# Shaping a minibinder against a YgjP-like metallopeptidase domain

The target was a YgjP-like metallopeptidase domain-containing protein from unclassified Desulfobacteraceae, possibly represented here by a single domain. Its site ran along several helices and onto neighbouring strands and loops, mixing nonpolar and charged side chains.

Target sequence: MRQSQTIDFKEIGPVYFERSFRAKRLNISIRAPGKVRVGVPQTVTLDQAKIFVRCHIEWIQKHLNRLHKEAALPRPSNILNTLEKLAAEEKITKRVNDLAKRYGFAFNKLTIRSQKTKWGSCSSKNNLSLNMKLARLPQELMDYVIVHELVHTRIKNHSREFWSELEKYMPDARLKDSELNKYNLRLL

The binder had 65 residues, forming two helices, a connecting loop and a tail.

Starting sequence: SREELEDILEELERLEARLIKQLKDGKGYPKSTIATIRRRLKKVRELIKIIKAILDNDKVIRPEA

Folding the sequences together gives this model.
Amino acid sequence: MRQSQTIDFKEIGPVYFERSFRAKRLNISIRAPGKVRVGVPQTVTLDQAKIFVRCHIEWIQKHLNRLHKEAALPRPSNILNTLEKLAAEEKITKRVNDLAKRYGFAFNKLTIRSQKTKWGSCSSKNNLSLNMKLARLPQELMDYVIVHELVHTRIKNHSREFWSELEKYMPDARLKDSELNKYNLRLL
Amino acid sequence: SREELEDILEELERLEARLIKQLKDGKGYPKSTIATIRRRLKKVRELIKIIKAILDNDKVIRPEA
Repeated sequence: MRQSQTIDFKEIGPVYFERSFRAKRLNISIRAPGKVRVGVPQTVTLDQAKIFVRCHIEWIQKHLNRLHKEAALPRPSNILNTLEKLAAEEKITKRVNDLAKRYGFAFNKLTIRSQKTKWGSCSSKNNLSLNMKLARLPQELMDYVIVHELVHTRIKNHSREFWSELEKYMPDARLKDSELNKYNLRLL
Repeated sequence: SREELEDILEELERLEARLIKQLKDGKGYPKSTIATIRRRLKKVRELIKIIKAILDNDKVIRPEA
């Protein structure tokens, strides 16, 4: 037998046979994306190794099929992106409910969106829409946007009355509004 | 890498715990809020299953012989 050799089997495709000076027994290893390797001890002939593979065809097929199915799994970067989205949504949702309870606000529905132009909005029916990127702001600025939209459940414009109401909960609301302008939503 | 996958799994498990706590603490929340938290929890659990499956896929498989 040569030091290494690849032999095709009808049921399972190419199998890489390699002499292994350290191996005491024939062994089959299967690695992603579906490479089948057989370690062949020095005392074992290639014909014996081929018989060993034939005796384990079903086992090899089962594990190749499992690897094929699992190769369709999402990439880790896609999972991380989804995790980051879910974590941001959790953080913002929790804070909205905490502040609404603390200050005695009610709202109809909360939606967390990915928008390039707005930090938040409140509809005439008190449906809140908040930007997912709020989770990237300092806590006090995130709180400012949330309370701003909660006050809109009572006052639908940016009148003096709106700012007076907002300042009851956040006395430095105008300073926070100015600080928020330093953050470019499109660049986040 | 396997280390990156394990870090992601740990973060997912922490998020799962926070969502469960929100459901416990939020018994007075509107039905729509409860439904949203439950939907996110279901999605997090699905991702946990997926990443555990990816981690199992990296194992070297050998028969006993």

All structures and outcomes were computed, not measured. Each variant was built from and compared with the working design, the best one up to that point. Changes always refer to binder residues.

## 1. Binder positions 43, 47, 54 and 59

With isoleucine in place of Lys43, glutamine in place of Leu47, serine in place of Ile54 and glutamate in place of Lys59, the variant bound far less favorably in simulations. No reliable placement was found. In the second helix, Lys43, Leu47 and Ile54 had rested against target Leu86, Thr82 and Leu73, respectively, while Lys59 only grazed target Ile30. Making positions 47 and 54 polar may have weakened a largely nonpolar face.

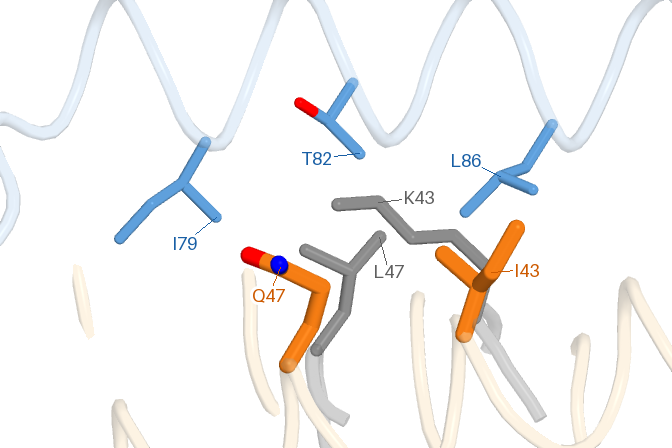
Glutamine in place of Leu47 and isoleucine in place of Lys43 near target Ile79, Thr82 and Leu86, with old side chains gray, new ones orange and target residues blue. Throughout, dashed lines are the polar contacts of just the one model drawn; the text counts only contacts that most of the models share.

## 2. Binder positions 32 and 53

Tryptophan in place of Ser32 and isoleucine in place of Ala53 left predicted affinity about where it was. Ser32, early in the second helix, had brushed target Asn108. Tryptophan hydrogen-bonded to that residue's backbone and lay against target Phe107, Lys109 and Leu110, while position 53 remained marginal. The added contacts brought no evident benefit, and neither change was kept.

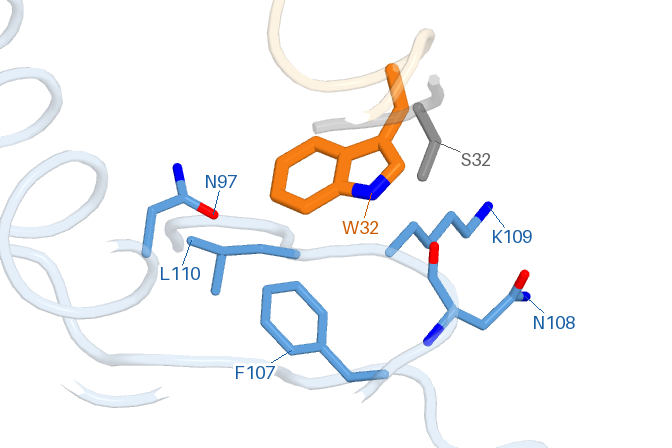
Tryptophan in place of Ser32 beside target Phe107, Asn108, Lys109 and Leu110.

## 3. Binder positions 15 and 40

Arginine in place of Leu15, with lysine in place of Arg40, looked like a severe downgrade in silico. The binder had no dependable position. Leu15, in the first helix, had nestled against target Leu86, Ala87 and Glu90, where a buried charge would probably be costly. Arg40, in the second, had formed a salt bridge with target Glu89 and a hydrogen bond with target Thr93, a combination lysine might not sustain.

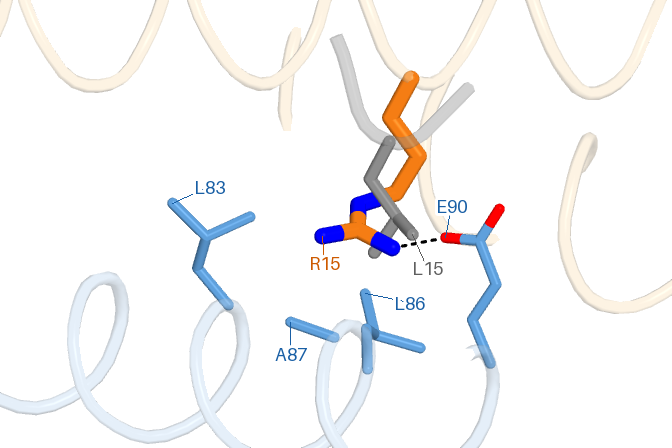
Arginine in place of Leu15 near target Leu83, Leu86, Ala87 and Glu90.

## 4. Binder positions 18 and 44

Lysine in place of Arg18 and glutamine in place of Val44 greatly impaired predicted binding, leaving the complex uncertain. Arg18, in the first helix, had made a salt bridge with target Glu90. Lysine kept the charge but lacked arginine's broad hydrogen-bonding group. Val44 had scarcely reached target Leu86, though a polar replacement could have disturbed the binder's own helix packing.

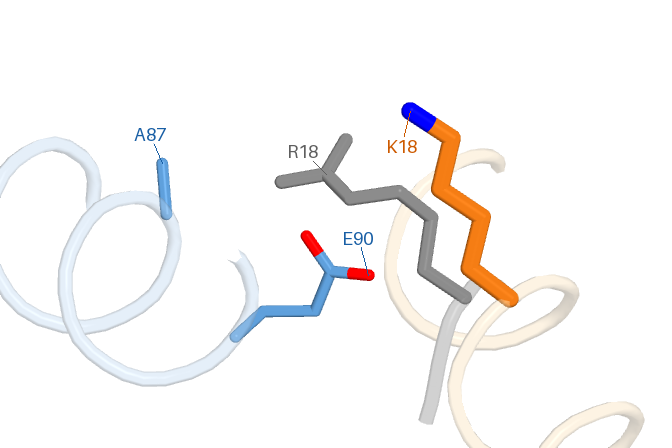
Lysine in place of Arg18 near target Ala87 and Glu90.

## 5. Binder positions 43 and 51

Tryptophan in place of both Lys43 and Ile51 left the binder, by prediction, holding the target far less tightly. No convincing arrangement emerged. These second-helix residues had met target Leu86 and Ile79, respectively, and the large rings may have crowded surfaces that already fitted closely.

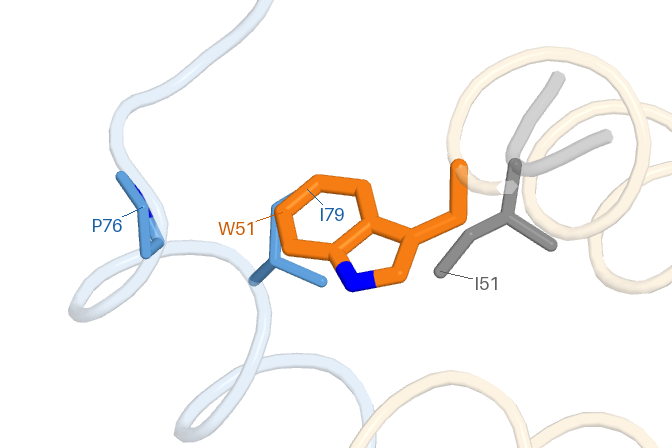
Tryptophan in place of Ile51 near target Pro76 and Ile79.

## 6. Binder positions 11 and 61

For glutamine in place of Glu11 and lysine in place of Ile61, the calculations suggested better binding. Position 11, in the first helix, lost its charge but stayed against target Leu83. In the tail, Ile61 had paired with the backbone of target Ile30 and touched target Trp59, His63 and Arg66; Lys61 instead hydrogen-bonded through its backbone to target Trp59.

Nearby, binder Asn57 gained a hydrogen bond to target Glu70, and binder Val60 and Pro63 reached target Trp59 and His56. The tail's resettling may have helped, although neither change was isolated. Both entered the working design.

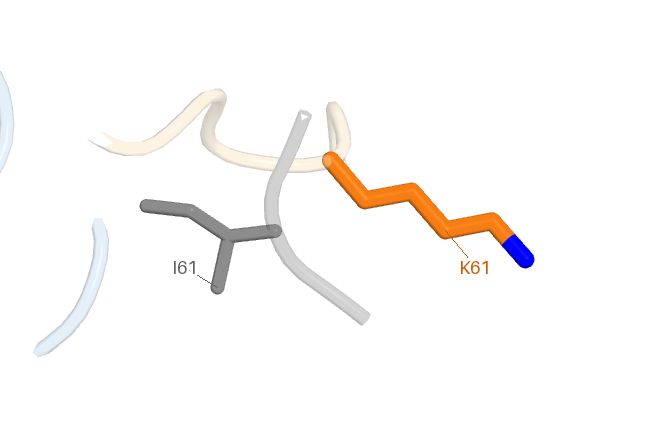
Lysine in place of Ile61, with the old binder overlaid on the new pose and no target residue close enough to draw.

## 7. Binder positions 18 and 61

The variant with phenylalanine in place of Arg18 and threonine in place of Lys61 bound much less favorably in simulations. Phe18 touched target Glu90 and Lys94 but could not form a salt bridge, and binder Leu15 and Gln22 also lost contact with that glutamate. Thr61 gave up the backbone hydrogen bond to target Trp59. A new salt bridge from binder Arg40 to target Glu90 apparently did not compensate.

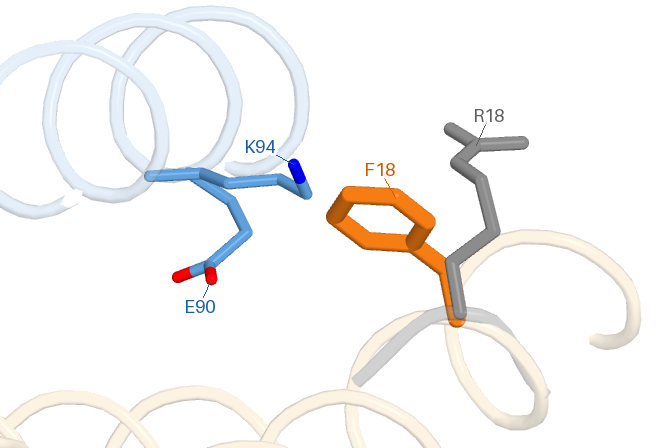
Phenylalanine in place of Arg18 near target Glu90 and Lys94, with the old binder overlaid on the new pose.

## 8. Binder positions 11 and 18

With glutamate in place of Gln11 and tyrosine in place of Arg18, predicted affinity fell sharply. The binder could not be placed with confidence. Glutamate merely restored the starting residue beside target Leu83, so suspicion fell on removing the salt bridge to target Glu90. Lysine, phenylalanine and tyrosine at position 18 had now all accompanied large losses, though always alongside another change.

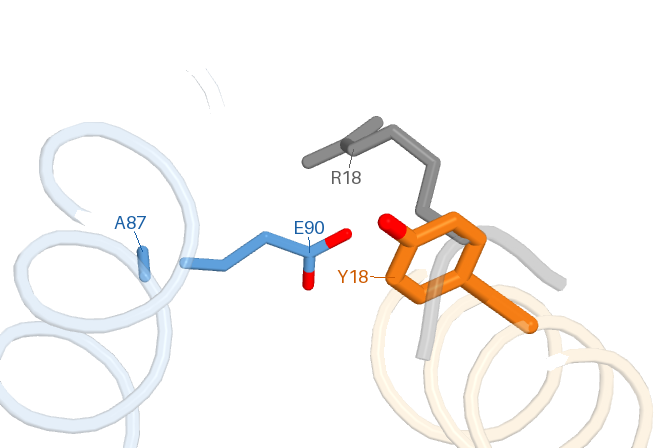
Tyrosine in place of Arg18 near target Ala87 and Glu90.

## 9. Binder positions 8 and 12

Modelled together, valine in place of Ile8 and lysine in place of Leu12 amounted to a major downgrade. No trustworthy complex resulted. These first-helix residues had covered target Leu80 and Leu83. Shortening one and charging the other probably left that hydrophobic patch poorly matched.

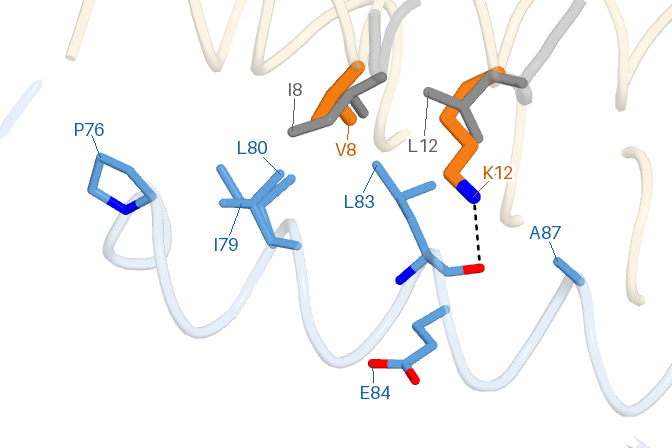
Valine in place of Ile8 and lysine in place of Leu12 near target Ile79, Leu80, Leu83 and Ala87.

## 10. Binder positions 29, 30, 64 and 65

Glutamate in place of Tyr29, serine in place of Pro30, aspartate in place of Glu64 and glutamate in place of Ala65 strongly impaired computed binding. None of the new residues held a steady contact. In the connecting loop, Tyr29 had leaned on target Asn97, and Pro30 had skimmed target Phe107. In the tail, Glu64 had formed a salt bridge with target Arg25, while Ala65 had paired with the backbone of target Leu26 and touched target Phe52. Releasing both regions together plausibly explained the loss.

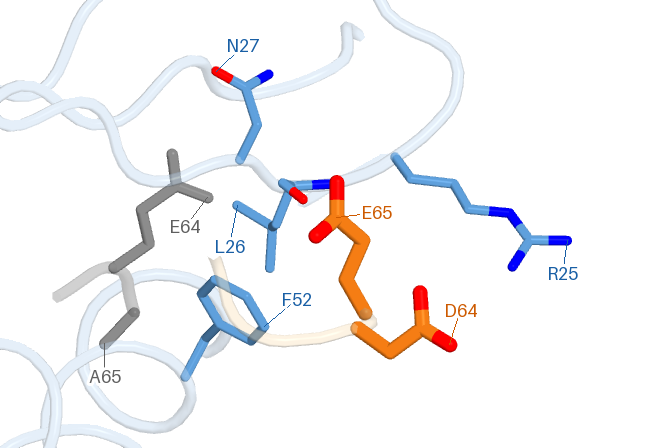
Glutamate in place of Ala65 and aspartate in place of Glu64 near target Arg25, Leu26 and Phe52, with the old binder overlaid on the new pose.

## 11. Binder positions 54 and 64

Tryptophan in place of Ile54 and aspartate in place of Glu64 were predicted to leave binding about as tight. Trp54 kept the contact with target Leu73, added target Glu70 and Pro76, and hydrogen-bonded to the backbone of target Pro74. The shorter Asp64 lost target Arg25, and binder Ala65 lost its backbone pairing. Gain and loss may have cancelled, and the working design stood.

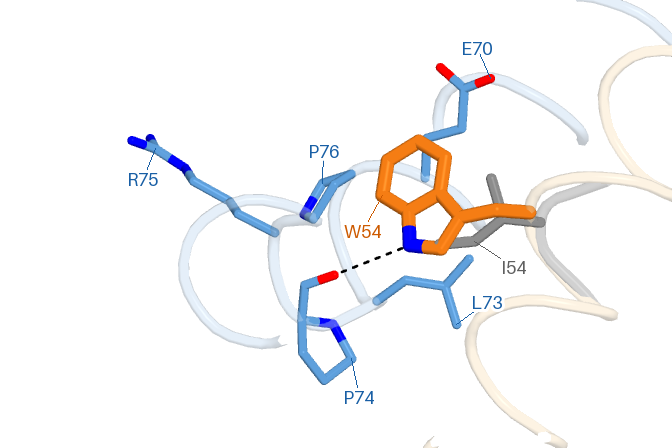
Tryptophan in place of Ile54 near target Glu70, Leu73, Pro74 and Pro76, with the old binder overlaid on the new pose.

## 12. Binder positions 11, 37, 60 and 65

With arginine in place of Gln11, threonine in place of Ile37, glutamate in place of Val60 and glutamine in place of Ala65, modelling pointed to better binding. Val60 had rested on target Trp59, whereas Glu60 formed a salt bridge with target Lys62 and a hydrogen bond with target His63. Arg11 stayed against target Leu83, Gln65 preserved the contacts with target Leu26 and Phe52, and position 37 remained out of steady contact. Binder Pro30 also settled against target Phe107. The tail's new charge pairing was a plausible contributor, but all four changes were tested and carried forward together.

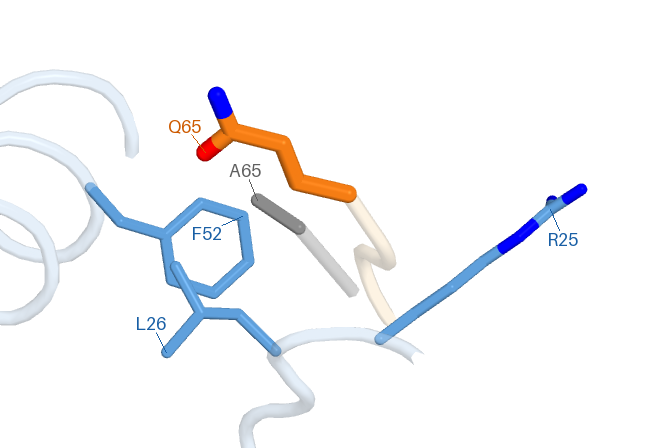
Glutamine in place of Ala65 near target Arg25, Leu26 and Phe52.

## 13. Binder positions 15 and 30

Given valine in place of both Leu15 and Pro30, the simulated variant bound far less favorably. Val30 still met target Phe107, but Val15 lost target Leu86, Ala87 and Glu90 and only grazed target Leu83. Binder Leu19 and Gln22 also came away from target Glu90. Nonpolar character alone seemed insufficient at position 15, where leucine's reach probably mattered.

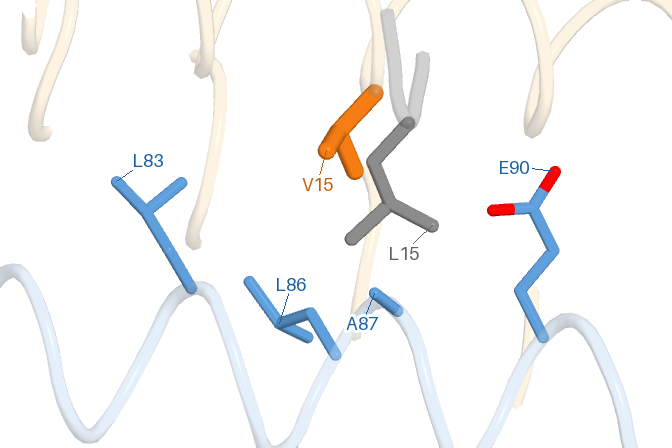
Valine in place of Leu15 near target Leu83, Leu86, Ala87 and Glu90.

## 14. Binder positions 22 and 29

Asparagine in place of Gln22 and tryptophan in place of Tyr29 improved predicted affinity. The shorter Asn22, in the first helix, no longer lay against target Glu90 but retained its hydrogen bond there. In the loop, Trp29 kept target Asn97 and extended to target Lys94, whose long side chain could suit a broad ring. That extra surface may have supplied the gain, and both changes joined the working design.

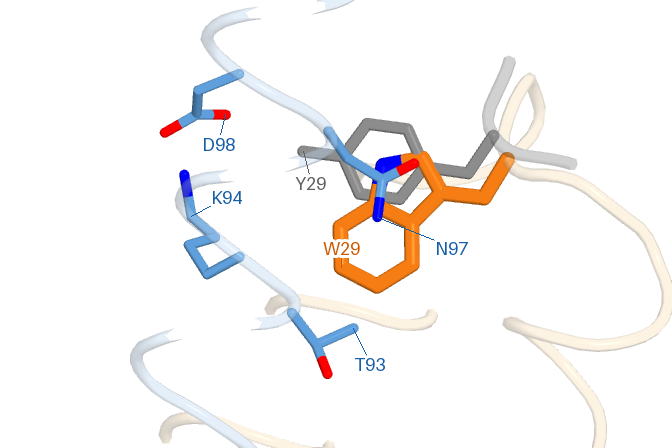
Tryptophan in place of Tyr29 near target Lys94 and Asn97.

## 15. Binder positions 51 and 61

Alanine in place of Ile51 and tyrosine in place of Lys61 made little difference in silico. Ala51 lost target Ile79, as did binder Leu47. Tyr61 exchanged the backbone hydrogen bond to target Trp59 for one to target Ile30 and spread over target Trp59, His63, Arg66 and Leu67. Broader tail contact may have offset thinner helix contact; neither change was adopted.

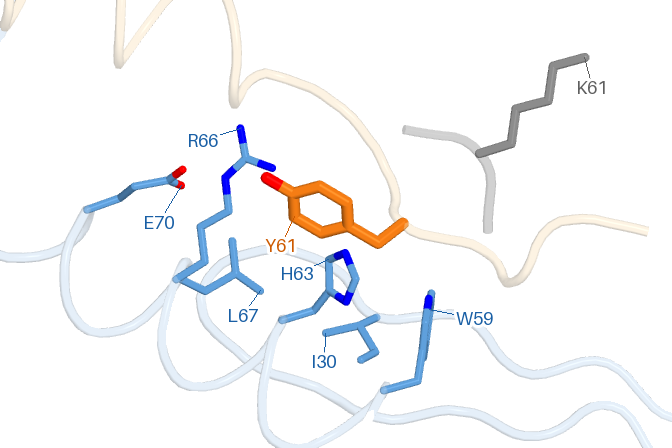
Tyrosine in place of Lys61 near target Ile30, Trp59, His63, Arg66 and Leu67, with the old binder overlaid on the new pose.

## 16. Binder positions 8, 50, 57 and 64

Leucine in place of Ile8, valine in place of Ile50, glutamine in place of Asn57 and arginine in place of Glu64 did not appreciably move predicted binding. Leu8 added target Ile79 to its contact with target Leu80. However, Val50 lost target Pro74, Gln57 lost the hydrogen bond to target Glu70, and Arg64 put a like charge beside target Arg25. The contacts did not explain why these losses cost so little. The working design was retained.

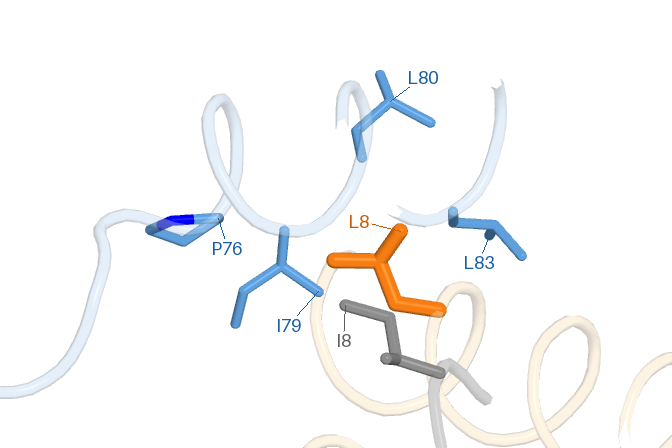
Leucine in place of Ile8 near target Ile79, Leu80 and Leu83.

## The resulting design

Variant 14 was the best overall, with a confidently modelled interface and far better predicted binding than the start. It carried Arg11, Asn22, Trp29, Thr37, Glu60, Lys61 and Gln65. In this model, binder Arg11 also formed a salt bridge with target Glu84.

Final sequence: SREELEDILERLERLEARLIKNLKDGKGWPKSTIATTRRRLKKVRELIKIIKAILDNDKEKRPEQ

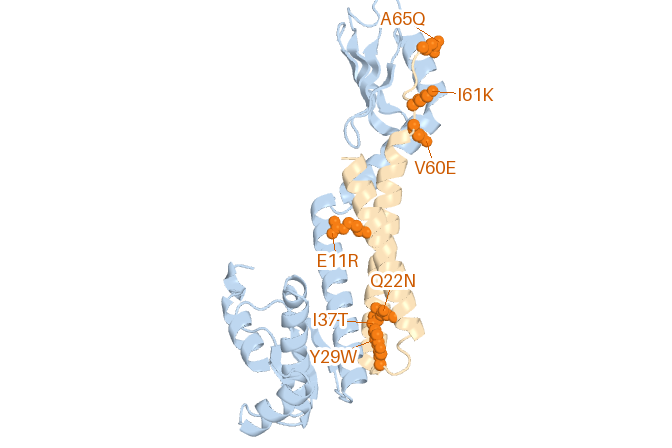
The whole final complex, with the target pale blue, the binder pale orange and side chains differing from the start as orange spheres.

## What the target asks of a binder

Since changes came in groups, preferences at single positions remained inferences. The predictions favored aliphatic side chains at binder positions 8, 12 and 15, covering target Leu80, Leu83, Leu86 and Ala87, with leucine's full length at 15. They favored arginine at binder positions 18 and 40, facing target Glu90 and Glu89, supported by a hydrogen-bonding amide at 22. Along the second helix, nonpolar residues at 47 and 54 suited target Ile79, Thr82 and Leu73.

Beyond the helices, the predictions favored a large aromatic at binder position 29, against target Lys94 and Asn97. The preferred tail had glutamate at 60 opposite target Lys62, with backbone hydrogen bonds from binder positions 61 and 65 to target Trp59 and Leu26. Positions 32, 50, 57 and 64 appeared more permissive.

The predictions argued against charging or shortening binder positions 12 and 15, replacing Arg18 or Arg40, placing tryptophan at both 43 and 51, and stripping the loop and tail contacts together. Additional contacts alone did not ensure better predicted binding.